Scientist: The target is a DUF4468 domain-containing protein from Gammaproteobacteria: MHKLVGALLLVSLIMACSTSTEFGSQFGDTEKLQAAEALIDAFYSFDAKELESKLATASSSISSLVYYQGWAEGGNYKIVERKPCQFSESNVVRCPITVEDDPMLALGIDFNVTDTFEISFRDDKIASVKTSSNDMQIYYDARDWVMKEMPDLIAQPCQGFFDGGPTPGACAKAMAEGYARFSAAVNK

The starting nanobody, numbered sequentially along its chain, is: EVQLLESGGGEVQPGGSLRLSCAASGSTFSSYWMSWYRQAPGKQREWVSTISSSGRTAYAESVKGRFTISRDNAKNTLYLQMSSLRAEDTAVYYCARWEVVNGRYPKFRFYWGQGTLVTVKP

The predicted pose of the binder on its target:
Amino acid sequence: MHKLVGALLLVSLIMACSTSTEFGSQFGDTEKLQAAEALIDAFYSFDAKELESKLATASSSISSLVYYQGWAEGGNYKIVERKPCQFSESNVVRCPITVEDDPMLALGIDFNVTDTFEISFRDDKIASVKTSSNDMQIYYDARDWVMKEMPDLIAQPCQGFFDGGPTPGACAKAMAEGYARFSAAVNK
Amino acid sequence: EVQLLESGGGEVQPGGSLRLSCAASGSTFSSYWMSWYRQAPGKQREWVSTISSSGRTAYAESVKGRFTISRDNAKNTLYLQMSSLRAEDTAVYYCARWEVVNGRYPKFRFYWGQGTLVTVKP
């Protein structure tokens, strides 16, 4: 396992707390938090057009997040805990969301994953969005097992064209079935 | 960097046979899932068949019993043996390599060849 340089590069604008008295610039911090919360609302609306509209200035993140939204819908994500979005750096907002989901339930493990949306701003607009999770290793072991043992279950619903595919929700349902089979196999 | 190059397409009569090949460059061919897709004129690209890294196979219903996917890991080559060809099999056939991007959900990155044309003429 290589060192993850997974720390987002600190876009360190030195906090020039008093650089400008322009109302729009100072008001922009409140609007950034509001934009972040609206993005989270759009994600869990499971409406792809709504999500895309919140990512208009972050085109590089659209395909990945729309795919994940479809996966989350098909995986029956239910919010267990949503904490307010907060700045972690001057132009980075973090939004942790704890969910219950069918893939994890299929493993039979009493664990609710926390997804964190990291939203980076440039010129007071969303520039990119990353997600990370605190999944346990057994989650990835189950995925690898399903990939190895059950291509006939997942090859069609998880099919894709470039980055992702047209049926992420069907893929999530098929993977949850696969995870249930993994759980049954390892409990023998 | 991976490159995929399909060959073996051509014109055949109904009931005929063709064998498609896909030569893959790059390391670790044996580690990847490989698939055939096809795209008829004016239609969406559709999945045909997949072979896993362990050699397990899956087929679209429309080709089961007529098409056989196989791989030769020593030659970094994927094959599709097509038999009992029908007019509806006319399409550009694409080789694809699957790559699982790490993360909470399986996100497959696909690497595509340029395609090879198969024409079945009555």
């Amino acid at each position: 396992m290589h060192k993850l340089v997974g720390a987002l590069l600190l876009v360190s604008l030195i906090m020039a707390c008093s650089t400008s008295t322009e109302f729009g610039s100072q008001f922009g911090d409140t609007e950034k938090l509001q934009a972040a919360e609206a993005l989270i609302d759009a994600f869990y609306s499971f409406d792809a057009k709504e999500l895309e509209s919140k990512l208009a200035t972050a085109s590089s993140s659209i395909s990945s997040l729309v795919y994940y939204q479809g996966w989350a819908e098909g995986g029956n994500y239910k919010i267990v805990e949503r904490k307010p979005c907060q700045f972690s750096e001057s132009n980075v907002v973090r939004c942790p969301i704890t969910v219950e989901d069918d893939p994890m339930l299929a493993l039979g493990i009493d664990f609710n994953v926390t997804d964190t949306f990291e939203i980076s701003f440039r010129d007071d607009k969303i520039a990119s969005v990353k997600t990370s999770s605190n999944d346990m290793q057994i989650y990835y072991d189950a995925r690898d097992w399903v990939m190895k043992e059950m291509p006939d279950l997942i090859a069609q619903p998880c099919q894709g064209f470039f980055d992702g595919g047209p049926t992420p929700g069907a893929c999530a349902k098929a993977m949850a079935e696969g995870y249930a089979r993994f759980s049954a196999a390892v409990n023998k | 960097e991976v490159q995929l190059l399909e060959s073996g397409g051509g014109e055949v009569q109904p009931g005929g046979s063709l064998r498609l090949s896909c030569a893959a460059s790059g390391s670790t061919f044996s580690s990847y899932w490989m698939s055939w897709y096809r795209q008829a004129p004016g239609k969406q690209r559709e999945w045909v068949s997949t072979i896993s890294s362990s050699g397990r196979t899956a087929y679209a219903e429309s080709v089961k019993g007529r098409f056989t996917i196989s791989r030769d890991n020593a030659k970094n080559t994927l094959y599709l043996q097509m038999s009992s060809l029908r007019a509806e099999d006319t399409a550009v056939y694409y080789c694809a390599r699957w790559e699982v991007v790490n993360g909470r959900y399986p996100k497959f990155r696909f690497y595509w060849g340029q395609g090879t044309l198969v024409t079945v003429k009555p």

All structures and outcomes here are computed predictions, not laboratory measurements.

What does R109I do in the binder's CDR3?

Colleague: It gives a better predicted binder and becomes the baseline. Neither arginine nor isoleucine holds a steady target contact here, so the benefit may be indirect. Elsewhere, binder Tyr37 now meets target Phe162, and binder Trp98 meets target Cys158.

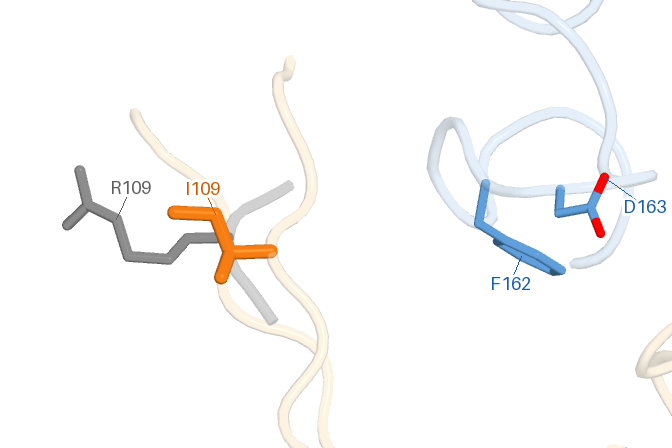
R109I is shown with target Phe162 and Asp163, with the old side chain gray, the new one orange and target residues blue. Each close-up shows one of several predicted models, with close polar atoms joined by dashes; the discussion ignores those that don't recur across predictions.

Scientist: And its neighbor, F108T?

Colleague: That mutant is expected to be a far weaker binder. Phe108 lies against target Met147 and Cys158, whereas with threonine no reliable binding pose emerges. A small polar side chain probably cannot cover this sulfur-rich, nonpolar patch.

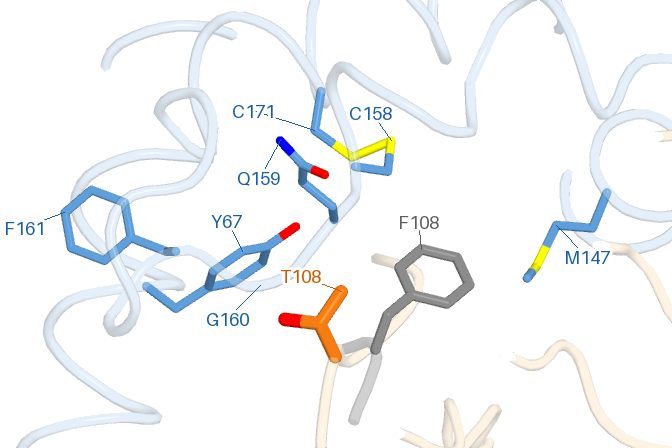
F108T is shown with target residues including Met147, Cys158 and Gln159.

Scientist: What about Y105F+P106G in the same loop?

Colleague: The pair is strongly disfavored by the calculation. In the baseline, Tyr105 rests on target Tyr67, Tyr68 and Trp71, while Pro106 touches target Trp71 and Met175 and makes a backbone hydrogen bond to Tyr67. The mutant cannot be placed with confidence. Losing the hydroxyl, loosening the loop with glycine, or both could be responsible.

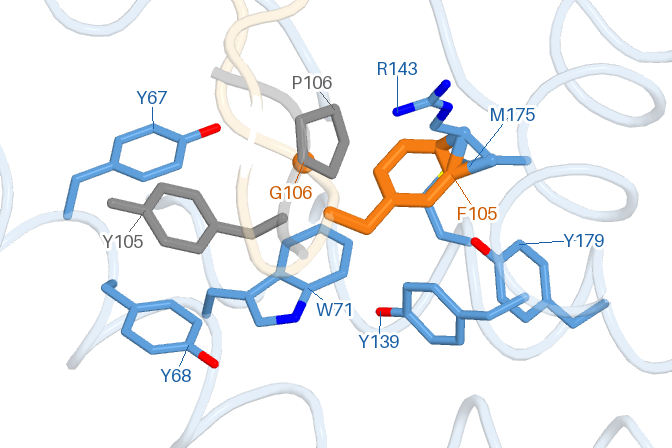
Y105F+P106G appears with target residues including Tyr67, Tyr68, Trp71 and Met175.

Scientist: How does G103E fare, also in CDR3?

Colleague: It is expected to reduce affinity. The backbone hydrogen bond to target Arg143 survives, but binder Tyr37 loses target Phe162 and binder Lys107 loses target Tyr67. Glutamate gains no salt bridge and may shift how the binder sits.

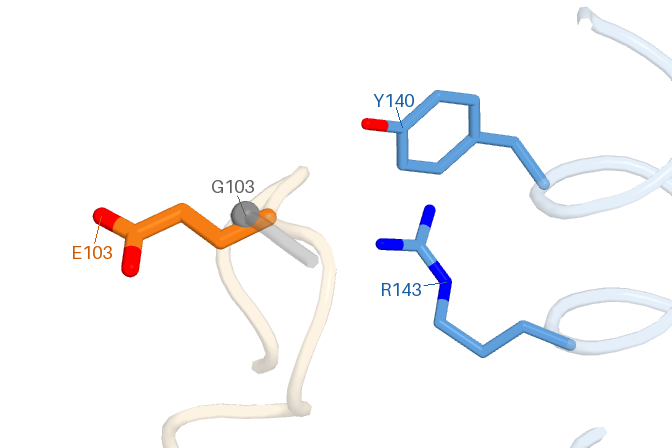
G103E is drawn with target Tyr140 and Arg143.

Scientist: What happens with P106F?

Colleague: Predicted binding is about unchanged, so proline stays. Phenylalanine keeps proline's contacts and also reaches target Tyr139, Arg143 and Tyr179, while binder Arg104 gains target Tyr68. However, binder Gly103 loses its hydrogen bond to target Arg143, which may offset the extra packing.

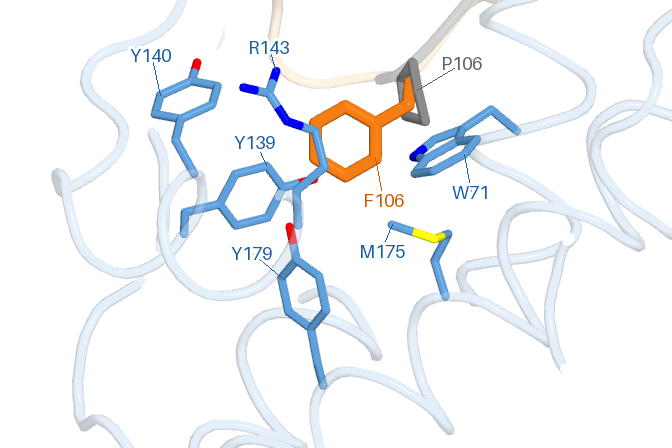
P106F appears with target residues including Trp71, Tyr139, Arg143 and Tyr179.

Scientist: And R56K, in CDR2?

Colleague: The calculation has no real preference, and the baseline keeps arginine. Both residues lie against target Glu149 and Pro151 and form a salt bridge with Glu149, so either long, positive side chain seems to serve.

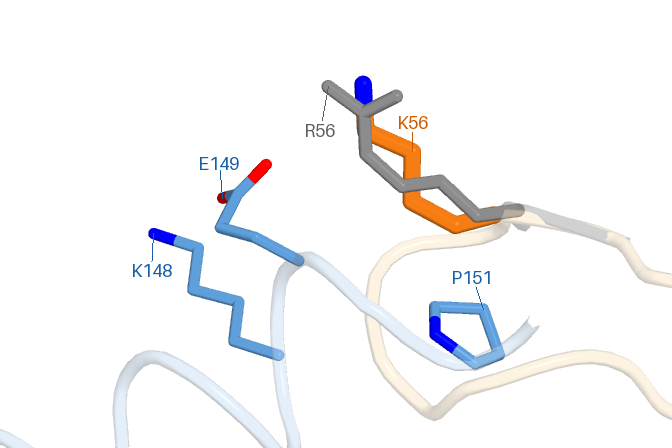
R56K is shown with target Lys148, Glu149 and Pro151.

Scientist: What does T50L do in that loop?

Colleague: It makes a poorer predicted binder. Threonine sits against target Ala155, in a helix, whereas leucine only grazes it and Pro151. Binder Val100 gains target Met147, but binder Trp33, Ser54 and Trp98 lose contacts with target Ala155, Lys148 and Cys158, respectively. The added bulk probably disturbs a close fit.

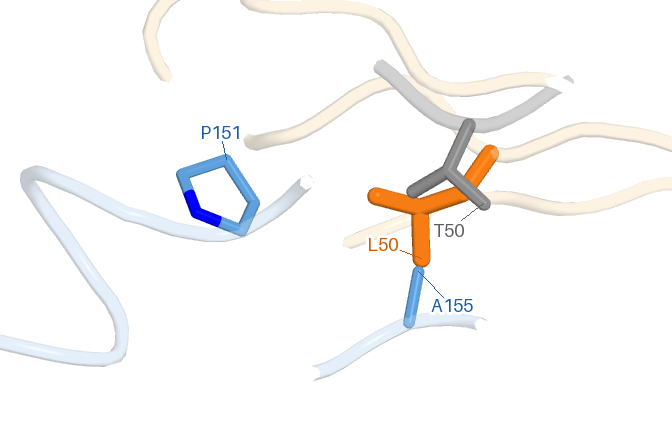
T50L is drawn with target Pro151 and Ala155.

Scientist: Back in CDR3, how about P106V?

Colleague: This substitution is expected to enhance affinity and joins R109I in the baseline. Valine keeps the backbone bond to target Tyr67 and the packing against Trp71 and Met175, and adds Arg143 and Cys171. Binder Val100 and Arg104 also gain target Met147 and Tyr68, respectively. A compact, branched side chain may fit this largely nonpolar pocket better than proline or phenylalanine.

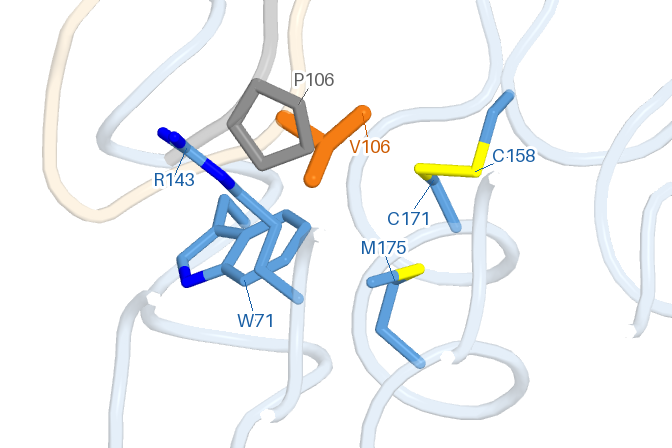
P106V appears with target Trp71, Arg143, Cys158, Cys171 and Met175.

Scientist: And Y105L next door?

Colleague: A weaker binder is expected. Leucine still touches target Tyr67, Tyr68 and Trp71, though binder Arg104 loses Tyr68. These aromatic target residues may pack better against a flat ring.

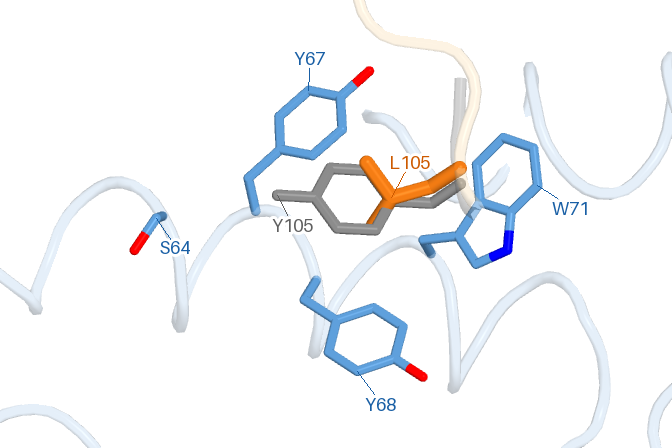
Y105L is shown with target Ser64, Tyr67, Tyr68 and Trp71.

Scientist: What about Y105M?

Colleague: It is also disfavored by the calculation, so tyrosine stays. Methionine meets the same target residues, so the contacts alone don't explain the result. Together with leucine, it suggests that being hydrophobic is not enough here.

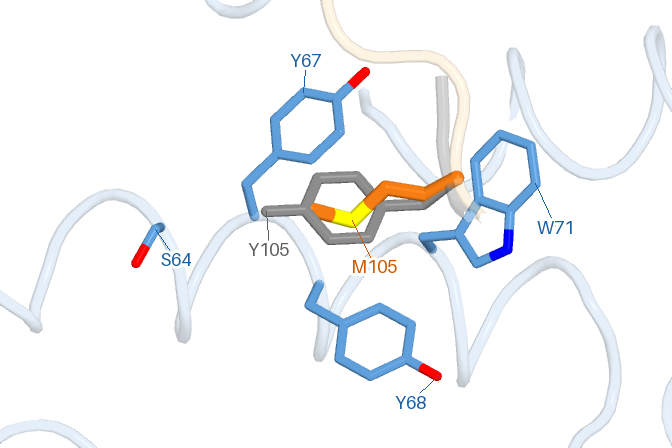
Y105M is drawn with target Ser64, Tyr67, Tyr68 and Trp71.

Scientist: How does A58M do in CDR2?

Colleague: The mutant is a poorer predicted binder. Alanine touches target Asp152; methionine spreads across Pro151, Asp152 and Ala155, and binder Arg56 gains a salt bridge to Asp152. But binder Trp47 and Thr50 lose target Ala155, and binder Trp33 loses its hydrogen bond to the backbone of target Met147. Methionine seems to crowd out its neighbors.

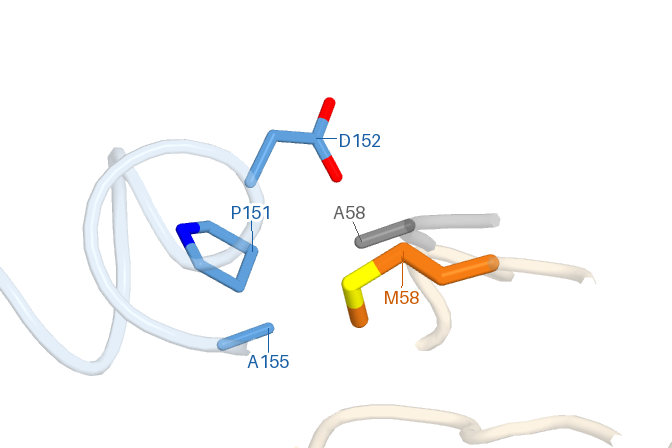
A58M appears with target Pro151, Asp152 and Ala155.

Scientist: What comes of S53T+G103T, spanning CDR2 and CDR3?

Colleague: The calculation favors the pair, and both enter the baseline. Ser53 has no lasting contact, while Thr53 brushes target Lys148. Thr103 trades glycine's backbone bond to target Arg143 for glancing contact with Tyr140 and Arg143. Binder Ser52 gains a hydrogen bond to the backbone of target Lys148, and binder Tyr37 gains target Phe161. The branched threonines may steady the loops, but neither can be credited alone.

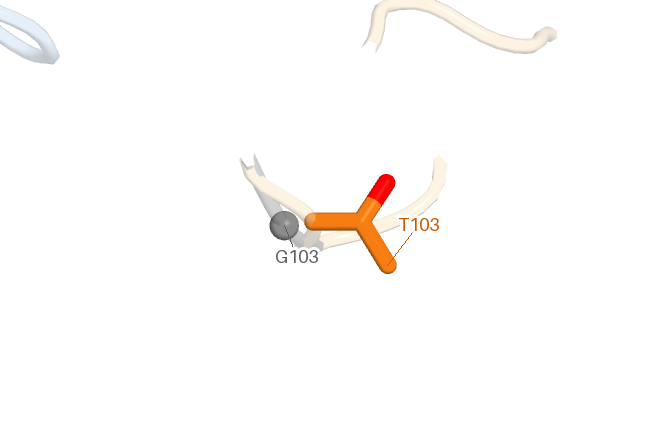
G103T is shown with no target residue near enough to draw.

Scientist: And A58R?

Colleague: It is expected to reduce affinity sharply. In this baseline, Ala58 nestles against target Pro151 and Asp152, but arginine yields no dependable pose. Despite the nearby negative charge, there is probably too little room, as the methionine mutant also suggests.

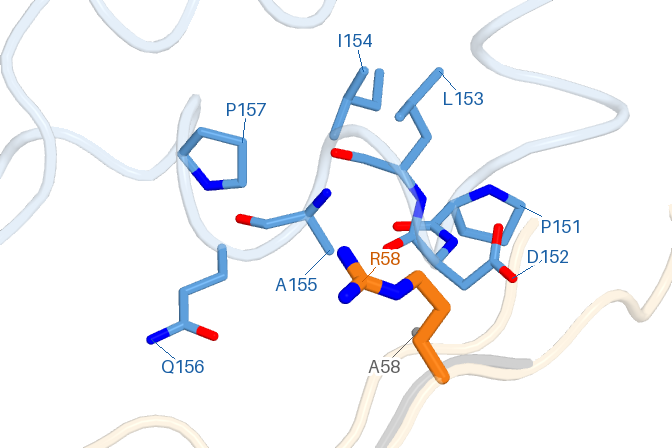
A58R is overlaid on the baseline pose, with target residues including Pro151, Asp152 and Ala155.

Scientist: What does V100L do in CDR3?

Colleague: This mutant is expected to be a stronger binder and becomes the baseline. Valine touches target Met147, and leucine reaches Arg143 as well. Its extra carbon plausibly lets it span neighboring turns of that helix.

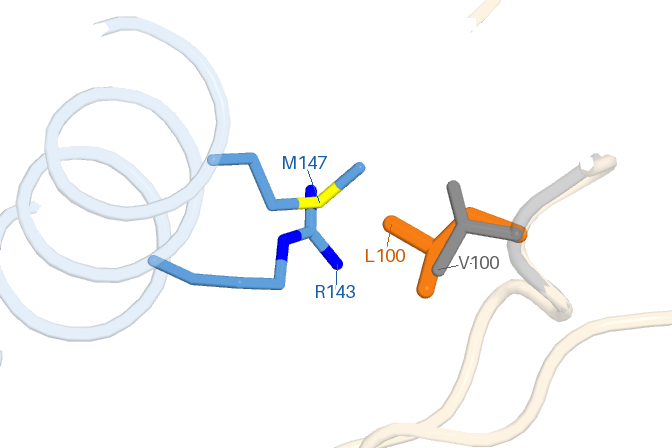
V100L is drawn with target Arg143 and Met147.

Scientist: How about K107M in the same loop?

Colleague: It is a poorer predicted binder, so lysine stays. Methionine keeps lysine's contact with target Tyr67 and adds Ser64. Binder Trp98, Asn102 and Trp112 gain contacts too, but binder Tyr37 and Arg45 lose target Phe162, and binder Val106 loses target Cys158. Those losses may outweigh the gains.

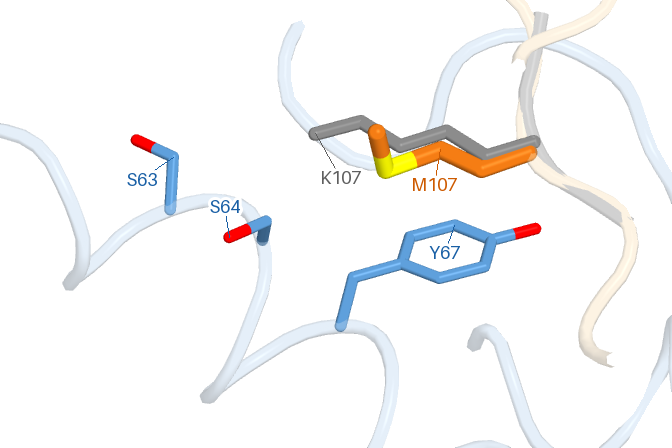
K107M appears with target Ser63, Ser64 and Tyr67.

Scientist: Which design ranks highest overall?

Colleague: The one carrying S53T+V100L+G103T+P106V+R109I is a far better predicted binder than the start and has a confidently modelled interface: EVQLLESGGGEVQPGGSLRLSCAASGSTFSSYWMSWYRQAPGKQREWVSTISTSGRTAYAESVKGRFTISRDNAKNTLYLQMSSLRAEDTAVYYCARWELVNTRYVKFIFYWGQGTLVTVKP

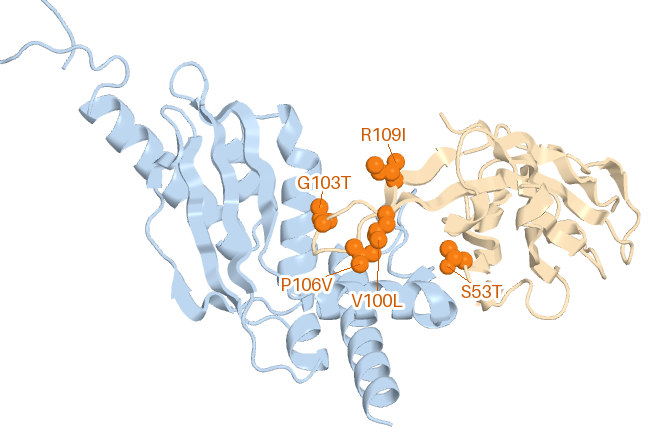
The final complex shows the target in pale blue, the binder in pale orange and the side chains that differ from the start as orange spheres.

Scientist: What does this target want from a binder?

Colleague: In CDR3, the predictions favor aromatic Tyr105 against target Tyr67, Tyr68 and Trp71, and aromatic Phe108 against target Met147 and Cys158. They also favor compact valine at 106, leucine at 100, lysine over methionine at 107, isoleucine over arginine at 109, and the threonine pair at 53 and 103. In CDR2 they prefer small residues at 50 and 58, and accept either arginine or lysine at 56, facing target Glu149.

Binder Arg104 forms modelled salt bridges with target Asp101 and Asp135, binder Trp33 lies against target Met147 and Pro151, and framework residues cover target Phe162, though no mutant tests these positions. The predictions argue against bulk at 50 or 58, glutamate at 103 and loss of the ring at 105 or 108. They also caution against adding contacts at the expense of existing ones.